The MarR family DNA-binding transcriptional regulator from Actinomycetes posed a problem of mixed chemistry. Its largely helical site set alanine, glycine and leucine among arginines and glutamates, so a nanobody had to cover nonpolar surface while accommodating charges of both signs. All structures and outcomes described here were predicted by a model, and none was tested experimentally.

Target sequence: MNYTRWPIVVRMTAFLLAQLGAHAADRFAERIAPLDLAPRHVGLLRWIAAHPGASQREIAAAFGVQPSRVVVLVDELERRDLVQRHQDPGDRRSRSVRLTERGERMLAEVGRVFLAHQADLLAALTEEESAVLGELLGKVAAARGLTDGVHPGHAAADSGA

Starting nanobody: EVQLVESGGGLVQAGGSLRLFCAASGFTFSRSFMAWLRQAPGKRREWVATITRRGIAIYADSVKDRFTISRDNAKNTVSLQMNSLKPEDTAIYFCARDGGRFGFFDPGGYKYWGQGTQVTVSS

Backbone model:
Amino acid sequence: MNYTRWPIVVRMTAFLLAQLGAHAADRFAERIAPLDLAPRHVGLLRWIAAHPGASQREIAAAFGVQPSRVVVLVDELERRDLVQRHQDPGDRRSRSVRLTERGERMLAEVGRVFLAHQADLLAALTEEESAVLGELLGKVAAARGLTDGVHPGHAAADSGA
Amino acid sequence: EVQLVESGGGLVQAGGSLRLFCAASGFTFSRSFMAWLRQAPGKRREWVATITRRGIAIYADSVKDRFTISRDNAKNTVSLQMNSLKPEDTAIYFCARDGGRFGFFDPGGYKYWGQGTQVTVSS
């Protein structure tokens, strides 16, 4: 006997995205915690790596947060010698932020953690399916104006003003 | 104008070695993370390796321990030493610069590569 079923007409893609996003964020936070980092630190380190010499004002603008919040995060990273502030000779009101050698090594270690995290998260997919999913998610993210390098949890923490 | 020019590709027997080179100009090379990507026939472009400004490297699992990425900031060059080559390494190899989003493992996060250089590994 073969039951004829109407196809599952609607997978509520938005609900799945929310569930998977929350799950992925929790699993990443767990995987990165042994490095004594929160996801917001990872987002900041990635952004600084891509924009060497950015001022703290530029960082605040990119993350959509108050400059005072950036100062706190940069202080935390600087105390661990992951980033270093430099006085910008062309702008006396702001300091630029750069990764240290230790910061670059930490970012490489974060990269390995992220590789393992992604492989585990997508283990049910073939390589081809994983590539298509990444392209589709990238397309949707771009249409929504989402800023690469900013962890969703960090942006949400400052958006309530 | 940004230019990335790849060279050093060729035909090699499985188990052999090649060294690829990338000459860069038109941007502050010493301040950029650099990468190699590759694209096999009929396949999507994939990330191979990234090197930081200070020379710290990270590799795709498929090439780890066989490939070595390096850079020379005085000469504005990136190189890729490829050892123990396998037929599945056959691809066009592209030099790339981080496009301001730190693509890490996503080829779409890298910008400005030339025509690439063909590597063909025969069995």
């Amino acid at each position: 006997m073969n039951y004829t079923r109407w196809p599952i007409v609607v997978r509520m893609t938005a609900f799945l995205l929310a569930q998977l996003g929350a799950h992925a964020a929790d699993r990443f936070a767990e995987r990165i915690a042994p490095l004594d980092l929160a996801p917001r630190h990872v987002g900041l380190l990635r952004w600084i790596a891509a924009h060497p010499g950015a001022s703290q004002r530029e960082i605040a603008a990119a993350f959509g947060v108050q400059p005072s919040r950036v100062v706190v995060l940069v202080d935390e990273l600087e105390r661990r010698d992951l980033v270093q502030r430099h006085q910008d000779p062309g702008d006396r009101r702001s300091r630029s932020v750069r990764l240290t050698e230790r910061g670059e090594r930490m970012l490489a270690e974060v990269g390995r953690v992220f590789l393992a995290h992604q492989a585990d998260l997508l283990a049910a997919l073939t390589e081809e399916e994983s590539a298509v999913l990444g392209e589709l998610l990238g397309k949707v993210a771009a249409a929504r104006g989402l800023t690469d390098g900013v962890h969703p949890g960090h942006a949400a923490a400052d958006s309530g003003a | 104008e940004v230019q990335l020019v790849e060279s050093g590709g060729g035909l090699v027997q499985a188990g052999g070695s090649l060294r690829l080179f990338c000459a860069a100009s038109g941007f502050t090379f010493s301040r950029s993370f650099m990468a190699w990507l590759r694209q096999a026939p009929g396949k999507r472009r994939e990330w191979v390796a990234t090197i930081t400004r200070r020379g710290i490297a990270i590799y795709a699992d498929s090439v780890k321990d066989r490939f070595t990425i390096s850079r020379d900031n005085a000469k504005n060059t990136v190189s890729l030493q490829m050892n123990s080559l396998k037929p599945e390494d056959t691809a066009i190899y592209f030099c790339a610069r981080d496009g301001g989003r730190f693509g890490f493992f996503d080829p779409g996060g890298y910008k400005y590569w030339g025509q690439g250089t063909q590597v063909t590994v025969s069995s």

Residues were numbered sequentially along each chain, not by an antibody scheme. In the starting complex, the binder's CDR2 loop lay along target residues L99 to R112, while CDR3 reached target R46, F114 and L115. Each variant was built on, and compared with, the best design up to that point, termed the template.

## Variant 1: I58R

Binder I58, which rested against target A108, G111 and R112, was changed to arginine. Computed binding went down sharply. No reliable pose emerged, but a positive charge was probably ill suited to a nonpolar patch bordered by R112.

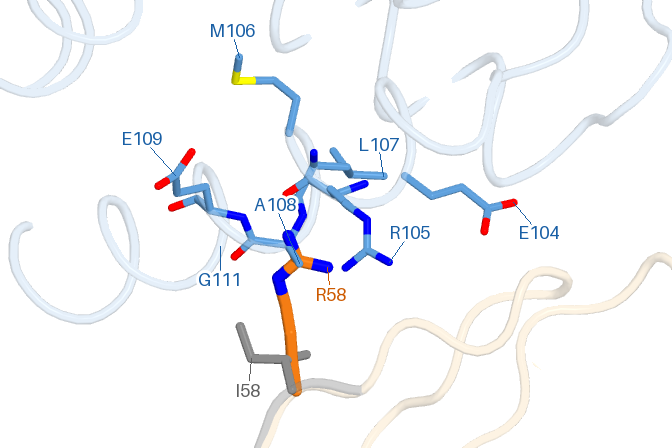
I58R laid onto the template's pose, with the old side chain gray, the new one orange and target residues, including A108 and G111, blue. Dashes in these pictures mark polar contacts in a single prediction; a bond that most other predictions lack is treated as absent in the text.

## Variant 2: R101W

Tryptophan replaced binder R101, which had touched target D148. The variant was expected to be a weaker binder. In a shifted pose, W101 met target R46 and binder W47 met target L115. These contacts may not have compensated for removing a positive charge near the aspartate.

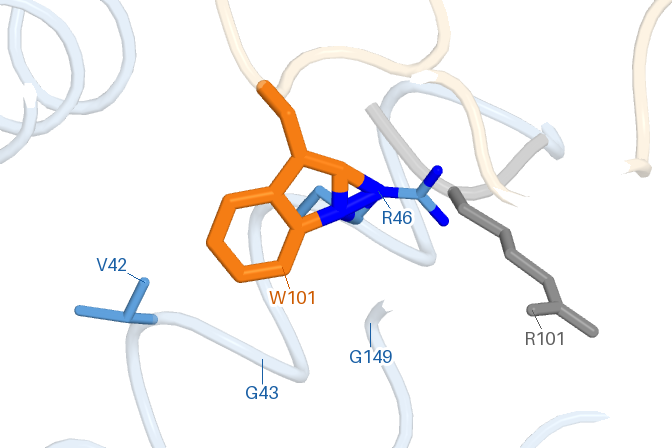
R101W near target V42, G43 and R46, with the old binder laid onto the new pose.

## Variant 3: I56A

Binder I56, lying across target E104 and R105, was trimmed to alanine. The modelled interaction got weaker, and the pose was uncertain. Alanine was probably too short to cover the aliphatic stems of these charged residues.

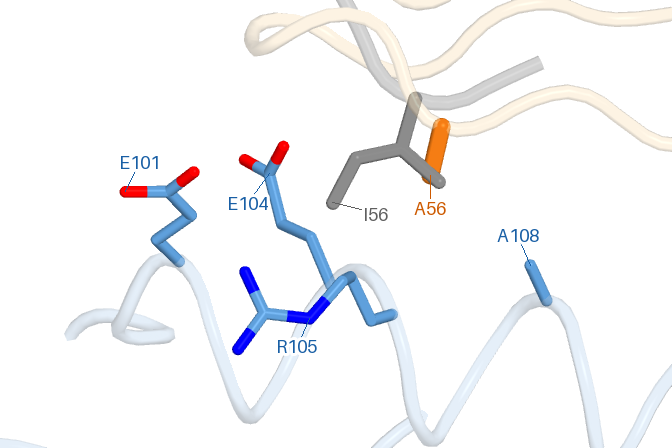
I56A beside target E101, E104, R105 and A108.

## Variant 4: F33W/F105N

Two binder phenylalanines changed together: F33, against target A49 and L107, became tryptophan, and F105, against target G111, F114 and L115, became asparagine. Computed binding was essentially unchanged, and the template was retained. W33 kept both partners, whereas N105 reached only L115. As the pose shifted, binder R44 gained a salt bridge to target E128 and binder W47 met L115, possibly offsetting the lost packing.

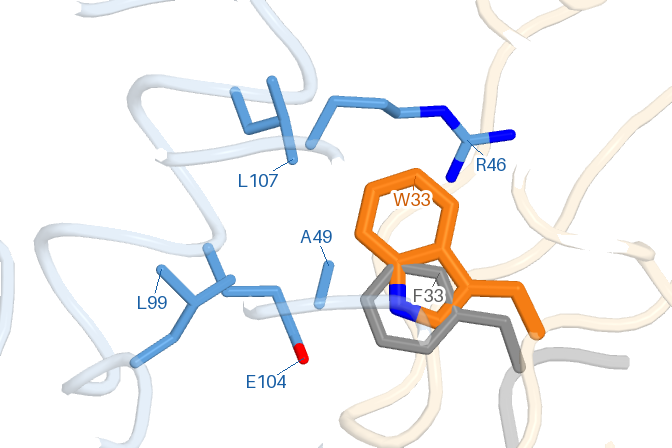
F33W among target R46, A49, L99 and L107.

## Variant 5: G100S

Serine replaced binder G100, which only grazed target A50 and H51. The variant was far inferior by the score and could not be placed reliably. Such slight original contacts did not explain the loss.

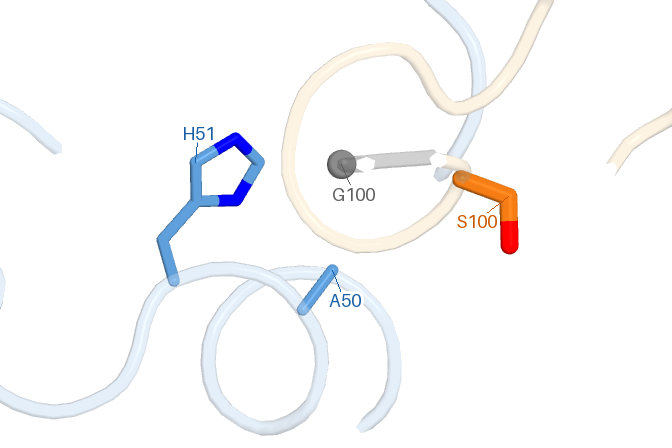
G100S laid onto the template's pose, near target A50 and H51.

## Variant 6: I56K

Binder I56, over target E104 and R105, was next changed to lysine. This was computed to be strongly unfavorable. With no dependable pose, repulsion by R105 and lost nonpolar packing remained only plausible explanations.

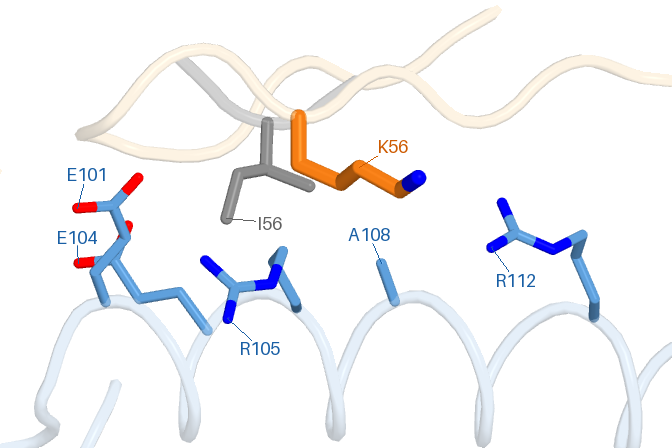
I56K among target E101, E104, R105 and R112.

## Variant 7: F102Y

This substitution added a hydroxyl to binder F102, which lay against target R46, A49 and L107 and made a backbone hydrogen bond to R46. The modelled interaction got much weaker. The pose was unresolved, though a polar group may have been costly to bury near the alanine and leucine.

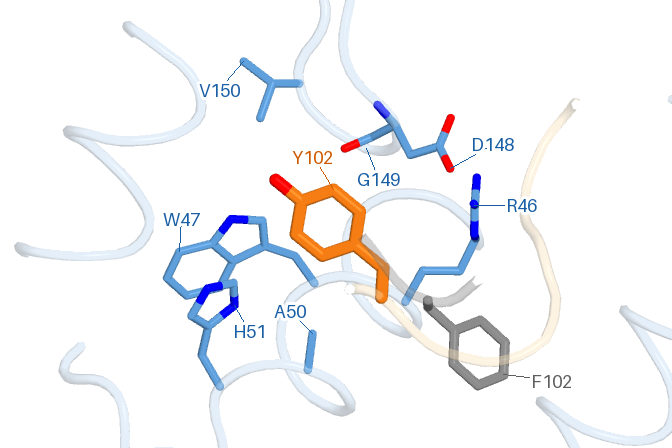
F102Y with target R46, A50, H51 and D148.

## Variant 8: R53P

Proline replaced binder R53, which had contacted target P52 and formed a salt bridge with target E104. Computed binding went up, and this variant became the template. P53 only brushed E104, while binder W47 gained contact with target L115. The salt bridge may have been dispensable because binder T52 and R54 already engaged E104, and proline may have stiffened the loop.

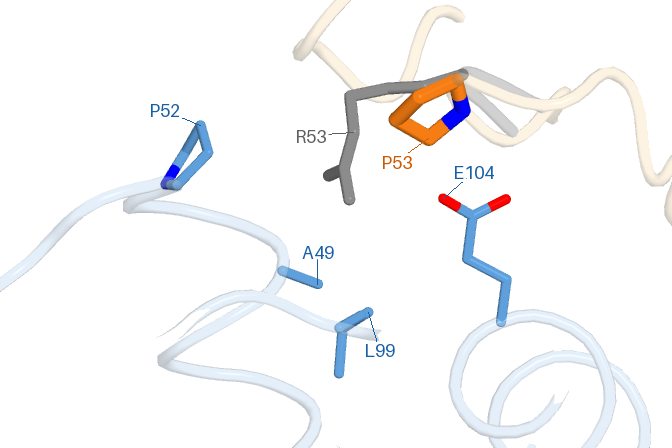
R53P beside target A49, P52, L99 and E104.

## Variant 9: T52R/P53Y

Binder T52, hydrogen bonded to target E104, became arginine, and P53, in marginal contact with that glutamate, became tyrosine. The result was expected to be a much weaker binder. No credible pose was obtained. Two large side chains may have crowded the loop, but their effects could not be separated.

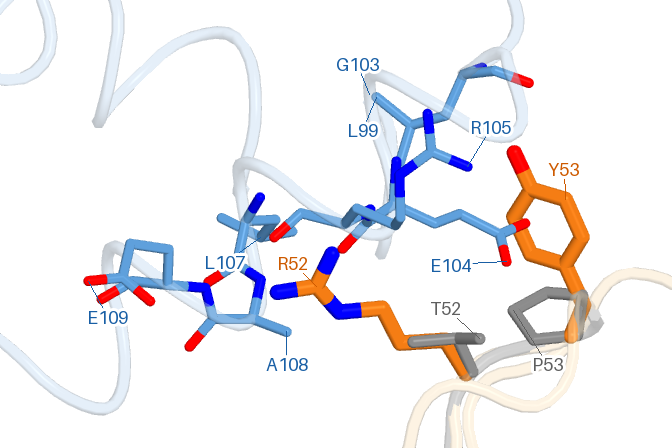
T52R/P53Y laid onto the template's pose, near target L99, E104 and L107.

## Variant 10: F33R

Arginine was substituted for binder F33, whose ring now covered target A49, L99 and L107. Computed binding fell steeply. Although the pose was uncertain, a charged group was presumably a poor match for three nonpolar neighbors.

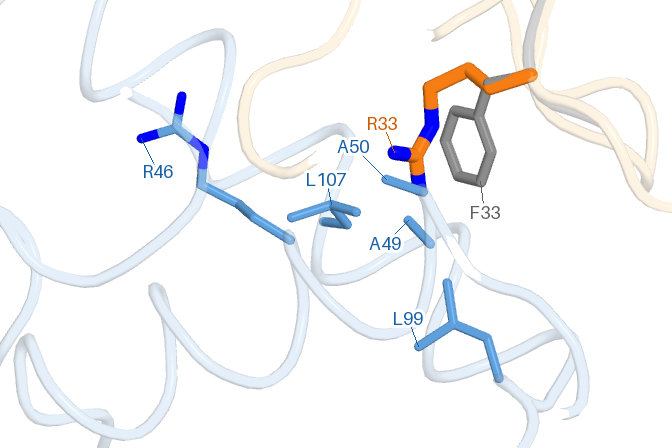
F33R laid onto the template's pose, among target A49, L99 and L107.

## Variant 11: G100R

Binder G100, still at the fringe of target A50 and H51, became arginine. The variant was about equivalent by the score and was not carried forward. R100 scarcely engaged those residues, and binder F102 lost its backbone hydrogen bond to target R46. Tolerance of so large a residue argued against simple crowding as the reason for the serine result.

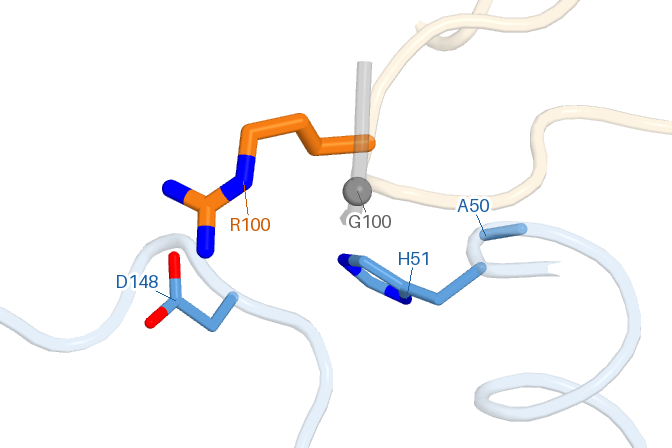
G100R near target A50, H51 and D148.

## Variant 12: G100A/F104N

Alanine replaced binder G100, near target A50 and H51, while asparagine replaced binder F104, which covered target G111. The pair was computed to be unfavorable. The pose shifted, both new residues made only glancing contacts, and binder I58 left target A108. Losing a ring over the flat surface at G111 was a plausible cause, although neither substitution was tried alone.

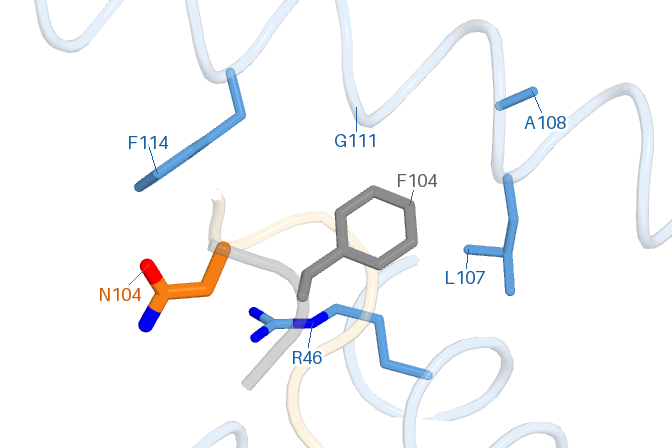
F104N with target R46, L107, G111 and F114.

## Variant 13: D98W/F105G

Binder D98, which hardly reached target A50, became tryptophan, and binder F105, against target G111, F114 and L115, became glycine. The modelled interaction got stronger, and both substitutions entered the template. W98 lay against target R46 and L107, while G105 kept only a faint contact with L115. An indole suits both arginine and leucine neighbors and may have outweighed the lost phenylalanine, but the gain could be assigned only to the pair.

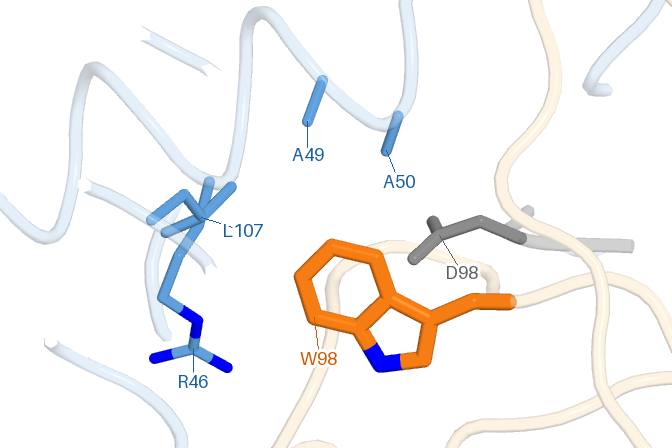
D98W among target R46, A49, A50 and L107.

## Variant 14: G100P/K111D

Binder G100, which now made a backbone hydrogen bond to target R46, became proline, and binder K111, which had no persistent target contact, became aspartate. The variant was markedly inferior by the score. It adopted a different pose, with P100 only skimming target R46 and D148. Proline may have distorted the loop, although the charge reversal could also have contributed.

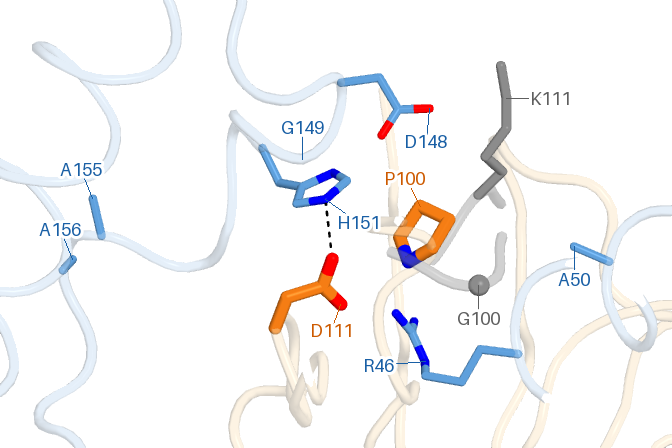
G100P/K111D with target R46, A50 and D148.

## Variant 15: I56F/I58Y

Aromatic residues replaced binder I56, on target E104 and R105, and binder I58, on target A108 and R112. Computed binding went down substantially. F56 contacted target E101 and R105, and Y58 kept its predecessor's partners. However, binder A57 lost a backbone hydrogen bond to R112, and binder W47 and F104 left target L115 and G111, respectively. The rings may have disturbed the loop's seating on the helix, despite some new CDR3 contacts.

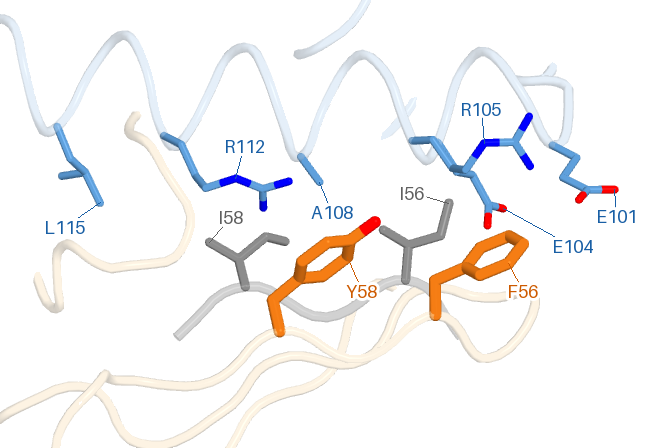
I56F/I58Y along target E101, R105, A108 and R112.

## Variant 16: T52L/G100Q

Leucine replaced binder T52 and glutamine replaced binder G100, the hydrogen bonding partners of target E104 and R46, respectively. This was computed to be highly unfavorable. L52 still touched E104 and Q100 reached target H51 and D148, but both hydrogen bonds disappeared, as did that between binder A57 and target R112. Binder W98 also exchanged target L107 for A50. The added packing apparently could not make up for these losses.

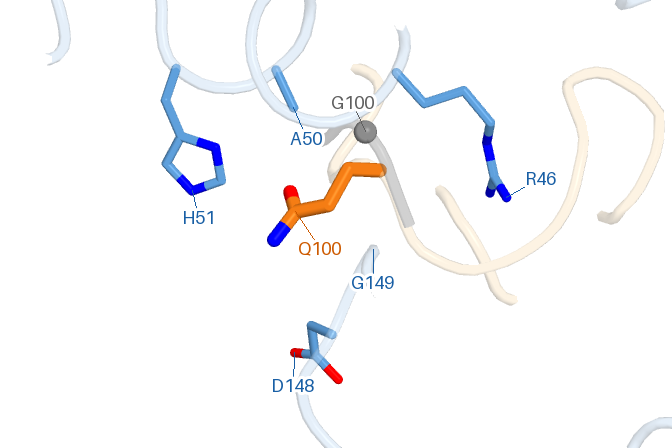
G100Q near target R46, H51 and D148.

## Preferences of the site

The best design was variant 13, which carried R53P/D98W/F105G and was expected to be a much stronger binder than the start.

Final nanobody: EVQLVESGGGLVQAGGSLRLFCAASGFTFSRSFMAWLRQAPGKRREWVATITPRGIAIYADSVKDRFTISRDNAKNTVSLQMNSLKPEDTAIYFCARWGGRFGFGDPGGYKYWGQGTQVTVSS

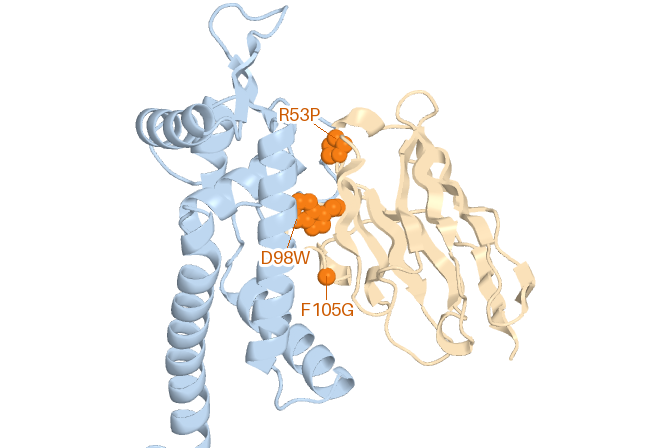
The final complex, with the target pale blue, the binder pale orange and the side chains that differ from the start as orange spheres.

In this confidently predicted interface, binder T52 and R54 hydrogen bonded to target E104, and binder R44 formed salt bridges with target E128 and E135. Backbone hydrogen bonds joined binder A57 to target R112, and binder G100 and F102 to target R46.

Around these polar anchors, the predictions favored a binder with proline at 53, isoleucine at 56 and 58, an aromatic ring at 33, arginine over tryptophan at 101, and phenylalanine at 102 and probably 104. Tryptophan at 98 was favored in combination with glycine at 105, and no variant at 100 improved on glycine. The predictions disfavored positive charges at 33, 56 and 58, a shortened side chain at 56, paired aromatics at 56 and 58, a hydroxyl at 102, and both combinations that replaced T52.